Redesigning a minibinder for a TATA-box-binding protein

The target was the TATA-box-binding protein of the archaeon Haladaptatus, or possibly one domain of it. Proteins of this family recognize promoter DNA and help start transcription.

Target sequence: MTAQSASTSTTIENIVASTQIKQELDVKQLGADLEGGIYDHEQFPGVIFRSPTTQATMLLYRSGKIISTGANCIEDVEEGYRILFSHLRTLGIAVTAQPSITIQNLVSSADLRISLDLNALAIGLGIEEIEYEPEQFPGLVYRPDGISIVILVFNNGKLIITGAKTESETQIGVERVKSRLTELGFSDY

The site was a stretch of β-strands and neighboring loops, mixing hydrophobic side chains with polar and charged ones. The binder was a helical protein of 63 residues.

Starting binder: NEEEKIKELEEPFFELLRYFFKNGKLDEKRAIAILGKFEALVEGSDDLEEVEEAKEFVKRKFS

Computed backbone of the complex, before any changes:
Amino acid sequence: MTAQSASTSTTIENIVASTQIKQELDVKQLGADLEGGIYDHEQFPGVIFRSPTTQATMLLYRSGKIISTGANCIEDVEEGYRILFSHLRTLGIAVTAQPSITIQNLVSSADLRISLDLNALAIGLGIEEIEYEPEQFPGLVYRPDGISIVILVFNNGKLIITGAKTESETQIGVERVKSRLTELGFSDY
Amino acid sequence: NEEEKIKELEEPFFELLRYFFKNGKLDEKRAIAILGKFEALVEGSDDLEEVEEAKEFVKRKFS
Repeated sequence: MTAQSASTSTTIENIVASTQIKQELDVKQLGADLEGGIYDHEQFPGVIFRSPTTQATMLLYRSGKIISTGANCIEDVEEGYRILFSHLRTLGIAVTAQPSITIQNLVSSADLRISLDLNALAIGLGIEEIEYEPEQFPGLVYRPDGISIVILVFNNGKLIITGAKTESETQIGVERVKSRLTELGFSDY
Repeated sequence: NEEEKIKELEEPFFELLRYFFKNGKLDEKRAIAILGKFEALVEGSDDLEEVEEAKEFVKRKFS
């Protein structure tokens, strides 16, 4: 049973995943043969395949590395790979039946539902954990100590959280922001 | 040592965000889309030259 009233809702906006097949890909030939695949070597060194039924875009590299991006749930990541592998098998490319899919990054959003004076926040947090140069970028960049998460904090209280591989890590990052805001007197979280 | 800390802020990502901020309209939704695309390309990249190519690809894609 969780203490629901203390949580800030987070939304997964993008999942970056990867897998590696055990052979090189002829990306020029694959671009010609893969239905829905696009190869333009002046723009991108691999094949771009937009999944027909999910939000996922698949990036196929000559090395056999295949990156999924654009999906916002794990089920769509898995479906994107399933569809792509079906196409690759039809073209005679030997792929394993059970690819090892690794979640590489989650990009998530959250809304603290408060307004923030980012200049005051930058002073309170200190230079060790942040970068804030509003003439260059309107958000405050926060890197909480001890974790590999980067959080963009905007003056309307919206957050972009990246660097997490799980939703639990995303929530840890959000809770650290809320804890620091409370400690510094910006809120009563 | 501020220069070292700036490097730790994942400078290539924020260079892209600063680029789009200076050249036009950058809002939360666009920042999310830019980060998602760049991170996917970096994950596929094998060296720093490919990371630079990824930055240029994103600049073209979202211009």

All structures were modeled, and every statement about binding is a prediction from those models rather than a measurement. Each trial made replacements in the binder and was compared with the baseline, the best design up to that point.

Trial 1. R18K + F21A + E43K was computed to be unfavorable. In the baseline, binder Arg18 formed a salt bridge with target Glu131, Phe21 lay against the target loop from Glu135 to Pro138, and Glu43 hydrogen-bonded to target Gln104 and, through a backbone contact, Lys65. The variant could not be placed reliably on the target. Losing an aromatic ring or putting a positive charge near Lys65 could each have hurt, but the effects were not separable.

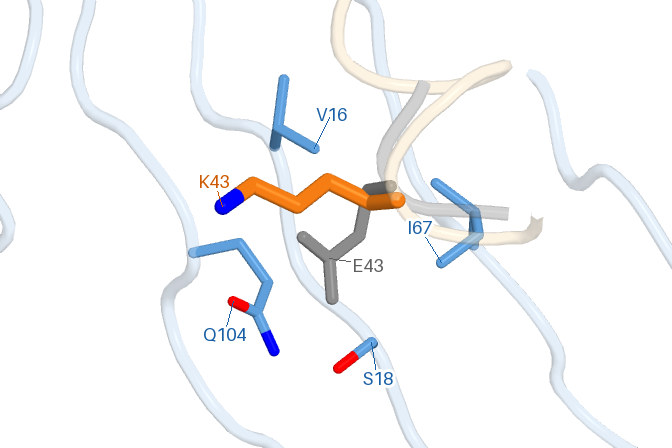
E43K near target Val16, Ser18, Ile67 and Gln104, with the old side chain in gray, the new one in orange and target residues in blue. Throughout, dashed lines are the polar contacts of just the one model drawn; the text goes by what most predictions agree on, which may be fewer bonds.

Trial 2. L9Q + R60K left predicted binding about the same. Binder position 9, in a loop, had no consistent target contact with either side chain. Arg60, in helix 4, had hydrogen-bonded to the backbone of target Gln43, which the shorter lysine only grazed. That bond appeared dispensable.

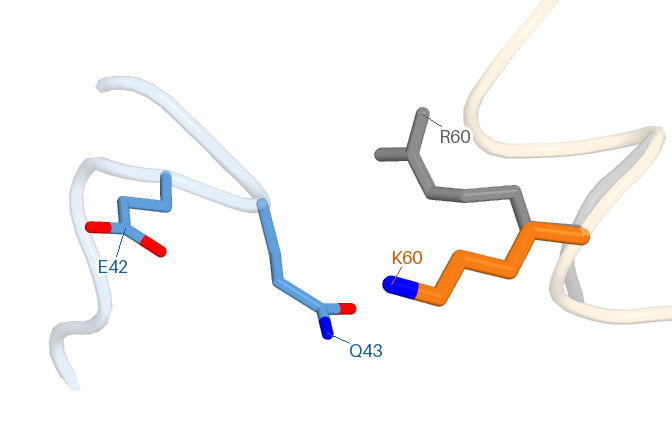
R60K beside target Glu42 and Gln43.

Trial 3. With I6V, predicted binding was essentially unchanged. Neither side chain made lasting contact with the target from this spot in helix 1, so removing one carbon had little to disturb.

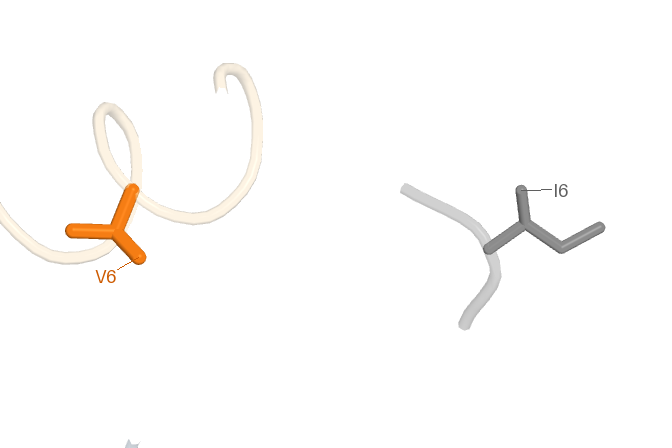
I6V, with the old binder laid onto the new pose and no target residue close enough to draw.

Trial 4. L9H + E39S was expected to be a stronger binder. His9 made no regular target contact. In helix 3, Glu39 had hydrogen-bonded to target Asn105 and Thr162, and serine kept only the Asn105 bond. Nearby, binder Leu35 gained packing against target Val107 and Thr162. A small, neutral side chain may have let the helix settle, although the same Leu35 contacts had appeared without benefit in trial 2. Both replacements entered the baseline.

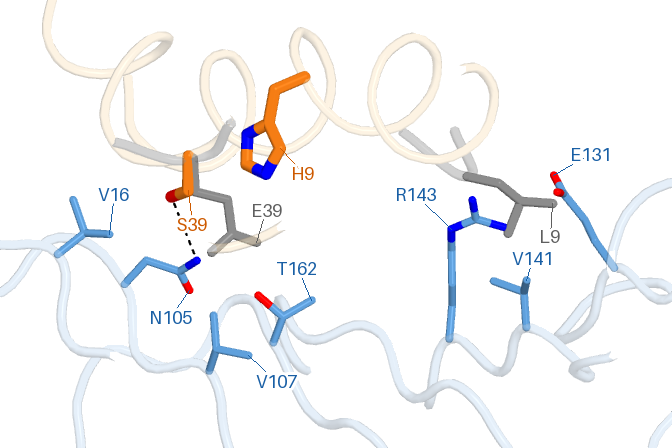
E39S and L9H, shown with target residues including Asn105, Val107, Thr162 and Arg143.

Trial 5. For R18E + L41I, predicted binding was much weaker. Binder Arg18 had rested against target Gln136, and Leu41 against target Phe44; the variant had no dependable pose. Glutamate at 18 would face the target's acidic Glu131 and Glu133, making repulsion a likely cause, though the branched isoleucine may also have fitted poorly.

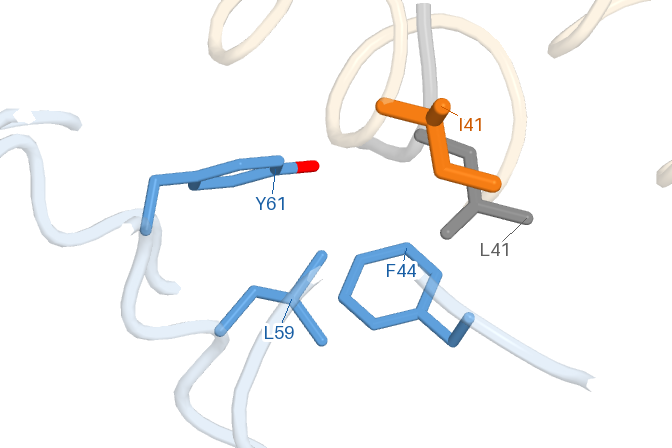
L41I near target Phe44, Leu59 and Tyr61.

Trial 6. E28Q + L35F was computed to be roughly neutral. Binder Glu28, in helix 3, had formed a salt bridge with target Lys158 and touched Ile160. Glutamine gave up the charge pairing but packed against both. Phe35 met the same target residues as leucine, Val107 and Thr162, so its extra bulk found no new partner.

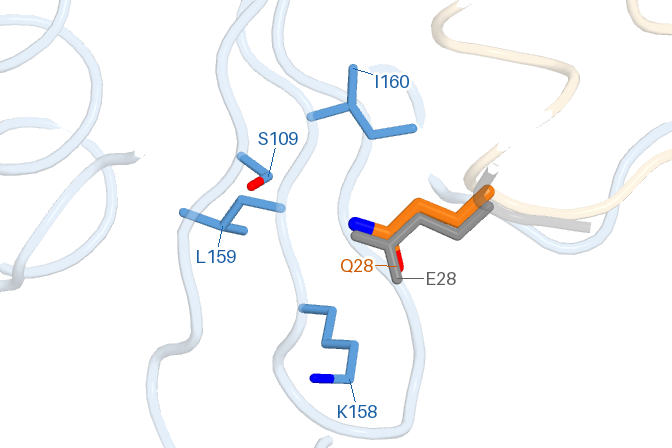
E28Q beside target Ser109, Lys158 and Ile160.

Trial 7. G36S made no clear difference to predicted binding. Binder Gly36, in helix 3, had a backbone hydrogen bond with target Thr69, whereas serine leaned on target Asn14. This looked like an even trade.

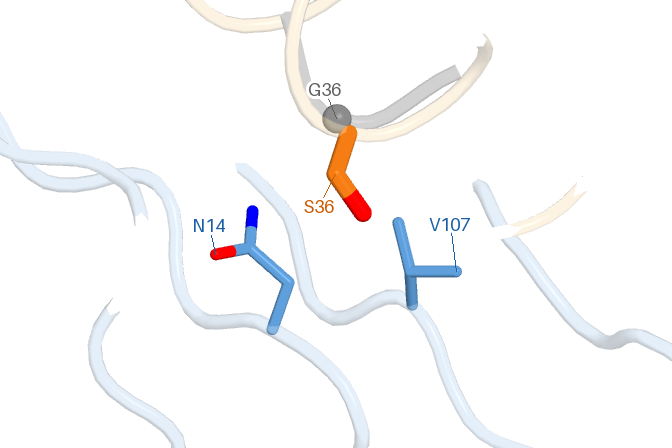
G36S near target Asn14 and Val107.

Trial 8. R18K was predicted to strengthen binding. Arginine at this helix 2 position had packed against target Gln136. Lysine kept that contact and added packing and a salt bridge with target Glu133. Binder Glu11 also paired with target Arg143, and Phe14 reached target Glu131. The slimmer cation seemed to suit this acidic loop, and it was kept. Its success alone suggested that the trouble in trial 1 involved the other two replacements.

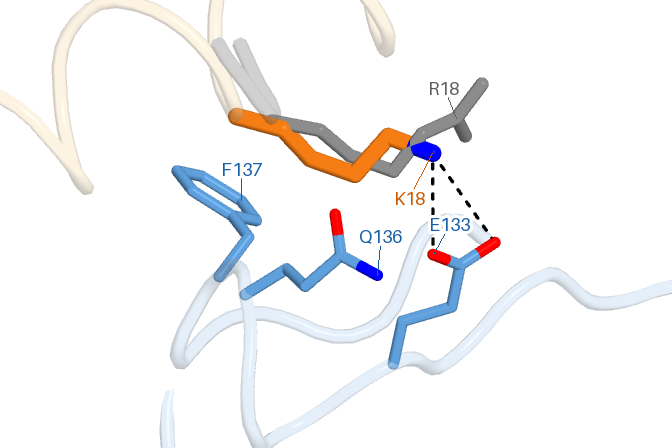
R18K beside target Glu133, Gln136 and Phe137.

Trial 9. K22F + E43K was expected to be a far weaker binder. Binder Lys22 had touched target Gln136, while Glu43 had packed on target Ile67 and hydrogen-bonded to Gln104 and Lys65. No trustworthy pose remained. This was the second such result with E43K, which cast suspicion on the charge reversal, although it was never tested alone.

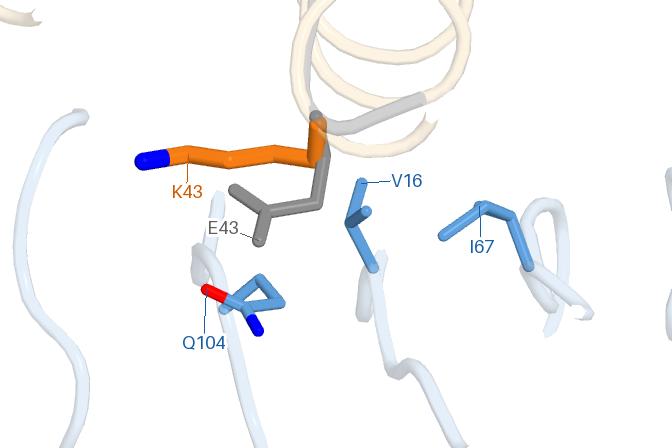
E43K near target Val16, Ile67 and Gln104.

Trial 10. L26F + E28I + A31G was computed to be favorable. In the binder loop between helices 2 and 3, Leu26 had touched only target Phe137; phenylalanine also reached Pro138 and Phe154. Glu28 had made only glancing contacts in this baseline, whereas isoleucine packed against target Phe154, Lys158 and Ile160. Position 31 just brushed Ile160 before and after. Fuller coverage of this hydrophobic patch probably outweighed the loss of the salt bridge between binder Glu11 and target Arg143. All three replacements were carried forward.

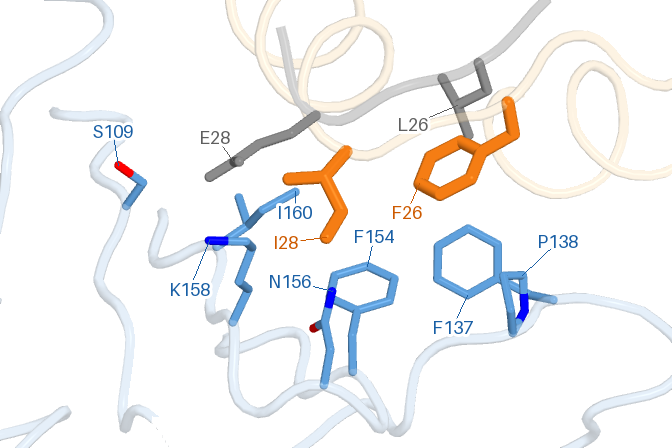
E28I and L26F among target Phe137, Pro138, Phe154, Lys158 and Ile160.

Trial 11. E10R + F26I was predicted to weaken binding sharply. Binder Glu10, in helix 2, had formed a salt bridge with target Arg143, and arginine put two positive charges side by side instead. Ile26 lost the phenylalanine's contacts with target Phe137, Pro138 and Phe154. Either change could explain the drop, and a renewed bridge from binder Glu11 to Arg143 did not rescue it.

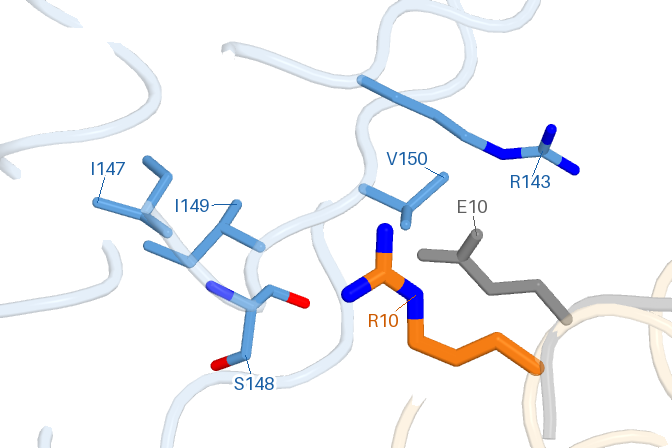
E10R near target Arg143 and Val150.

Trial 12. With E10Q + G36S, predicted binding held about level. Binder Gln10 replaced the salt bridge to target Arg143 with a hydrogen bond and still packed on Val150. Ser36 again exchanged the bond to target Thr69 for contact with Asn14. A neutral polar partner for Arg143 thus seemed adequate.

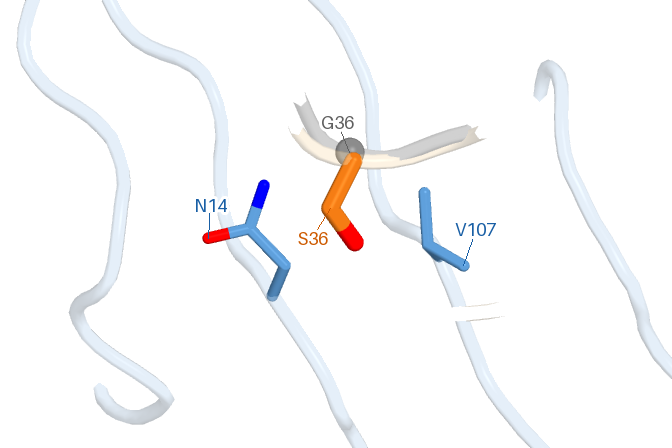
G36S beside target Asn14 and Val107.

Trial 13. F21Y was expected to bind about as well as the baseline. Both rings packed from helix 2 against target Gln136, Phe137 and Pro138, and the added hydroxyl gained no new hydrogen bond to the target.

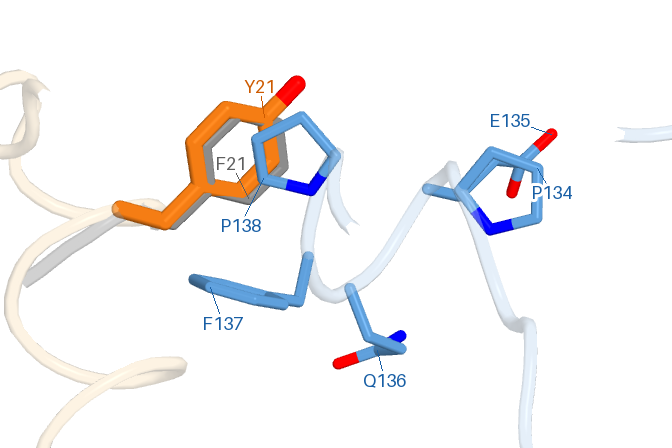
F21Y against the target loop from Pro134 to Pro138.

Trial 14. For G36S + F57M, predicted binding was stronger. Binder Ser36 once more moved from target Thr69 to Asn14. In helix 4, Phe57 had touched target Gln43 and Phe44, while methionine touched only Phe44. Because G36S had twice made little difference, the flexible methionine or the combination may have been responsible, but the contacts did not explain the gain. The pair joined the baseline.

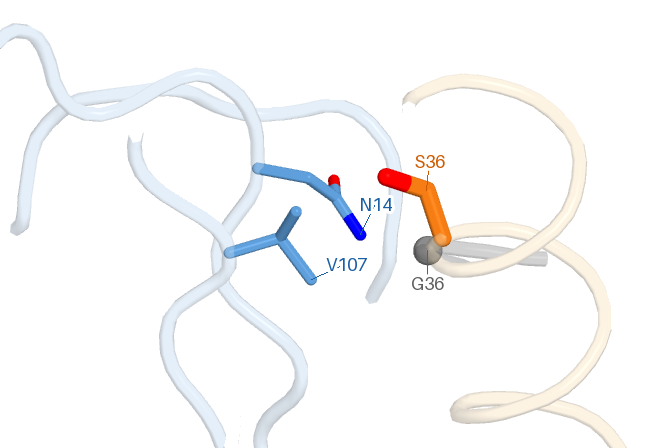
G36S with target Asn14 and Val107.

Trial 15. F14I + R30L produced no appreciable change in predicted binding. Binder Phe14, in helix 2, had packed against target Glu131, Phe137 and Val141, and isoleucine retained only Val141. Position 30 had no stable target contact either way. Binder Leu35 regained contacts with target Val107 and Thr162, which may have offset the loss. The baseline stayed as it was.

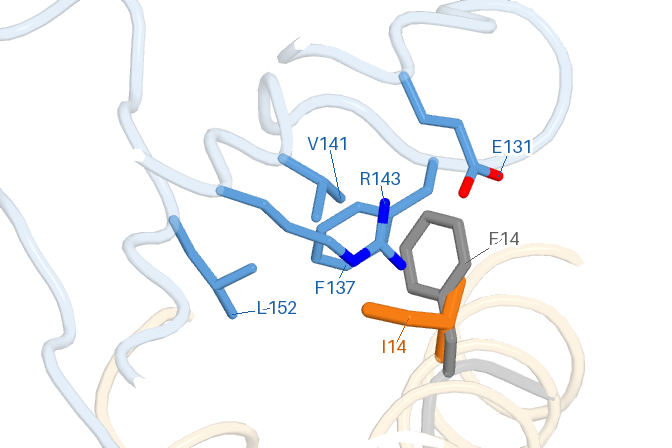
F14I near target Glu131, Phe137 and Val141.

The best design overall came from trial 14 and carried L9H + R18K + L26F + E28I + A31G + G36S + E39S + F57M. It was expected to be a much stronger binder than the start, and its interface was modeled with confidence.

Final binder: NEEEKIKEHEEPFFELLKYFFKNGKFDIKRGIAILSKFSALVEGSDDLEEVEEAKEMVKRKFS

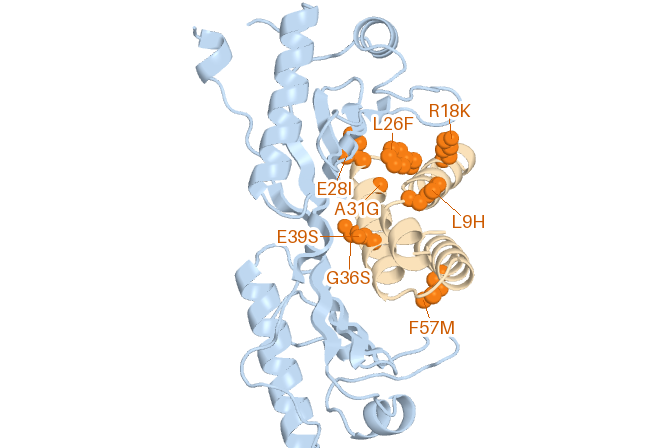
The final complex, with the target in pale blue, the binder in pale orange and side chains that differ from the start as orange spheres.

The predictions favored broad hydrophobic coverage of target Phe137, Pro138, Phe154 and Ile160. The binder supplied it through Leu17, an aromatic ring at 21, phenylalanine at 26 and isoleucines at 28 and 32. Binder Phe13 and Phe14 extended the coverage to target Val150 and Val141, with isoleucine tolerated at 14. At the other end, binder Leu41 and Met57 packed on target Phe44, and Ala40 on Val16 and Thr69.

Around that packing, the models favored lysine at binder position 18 facing the acidic loop, where its partner in the final structure was target Glu131. They also favored glutamate or glutamine at 10 for target Arg143, serine at 39 for target Asn105, and Glu43 beside target Lys65 and Gln104. The predictions argued against the charge reversals E10R, R18E and E43K, and against losing the rings at 21 and 26, though each of these was tested only alongside other replacements.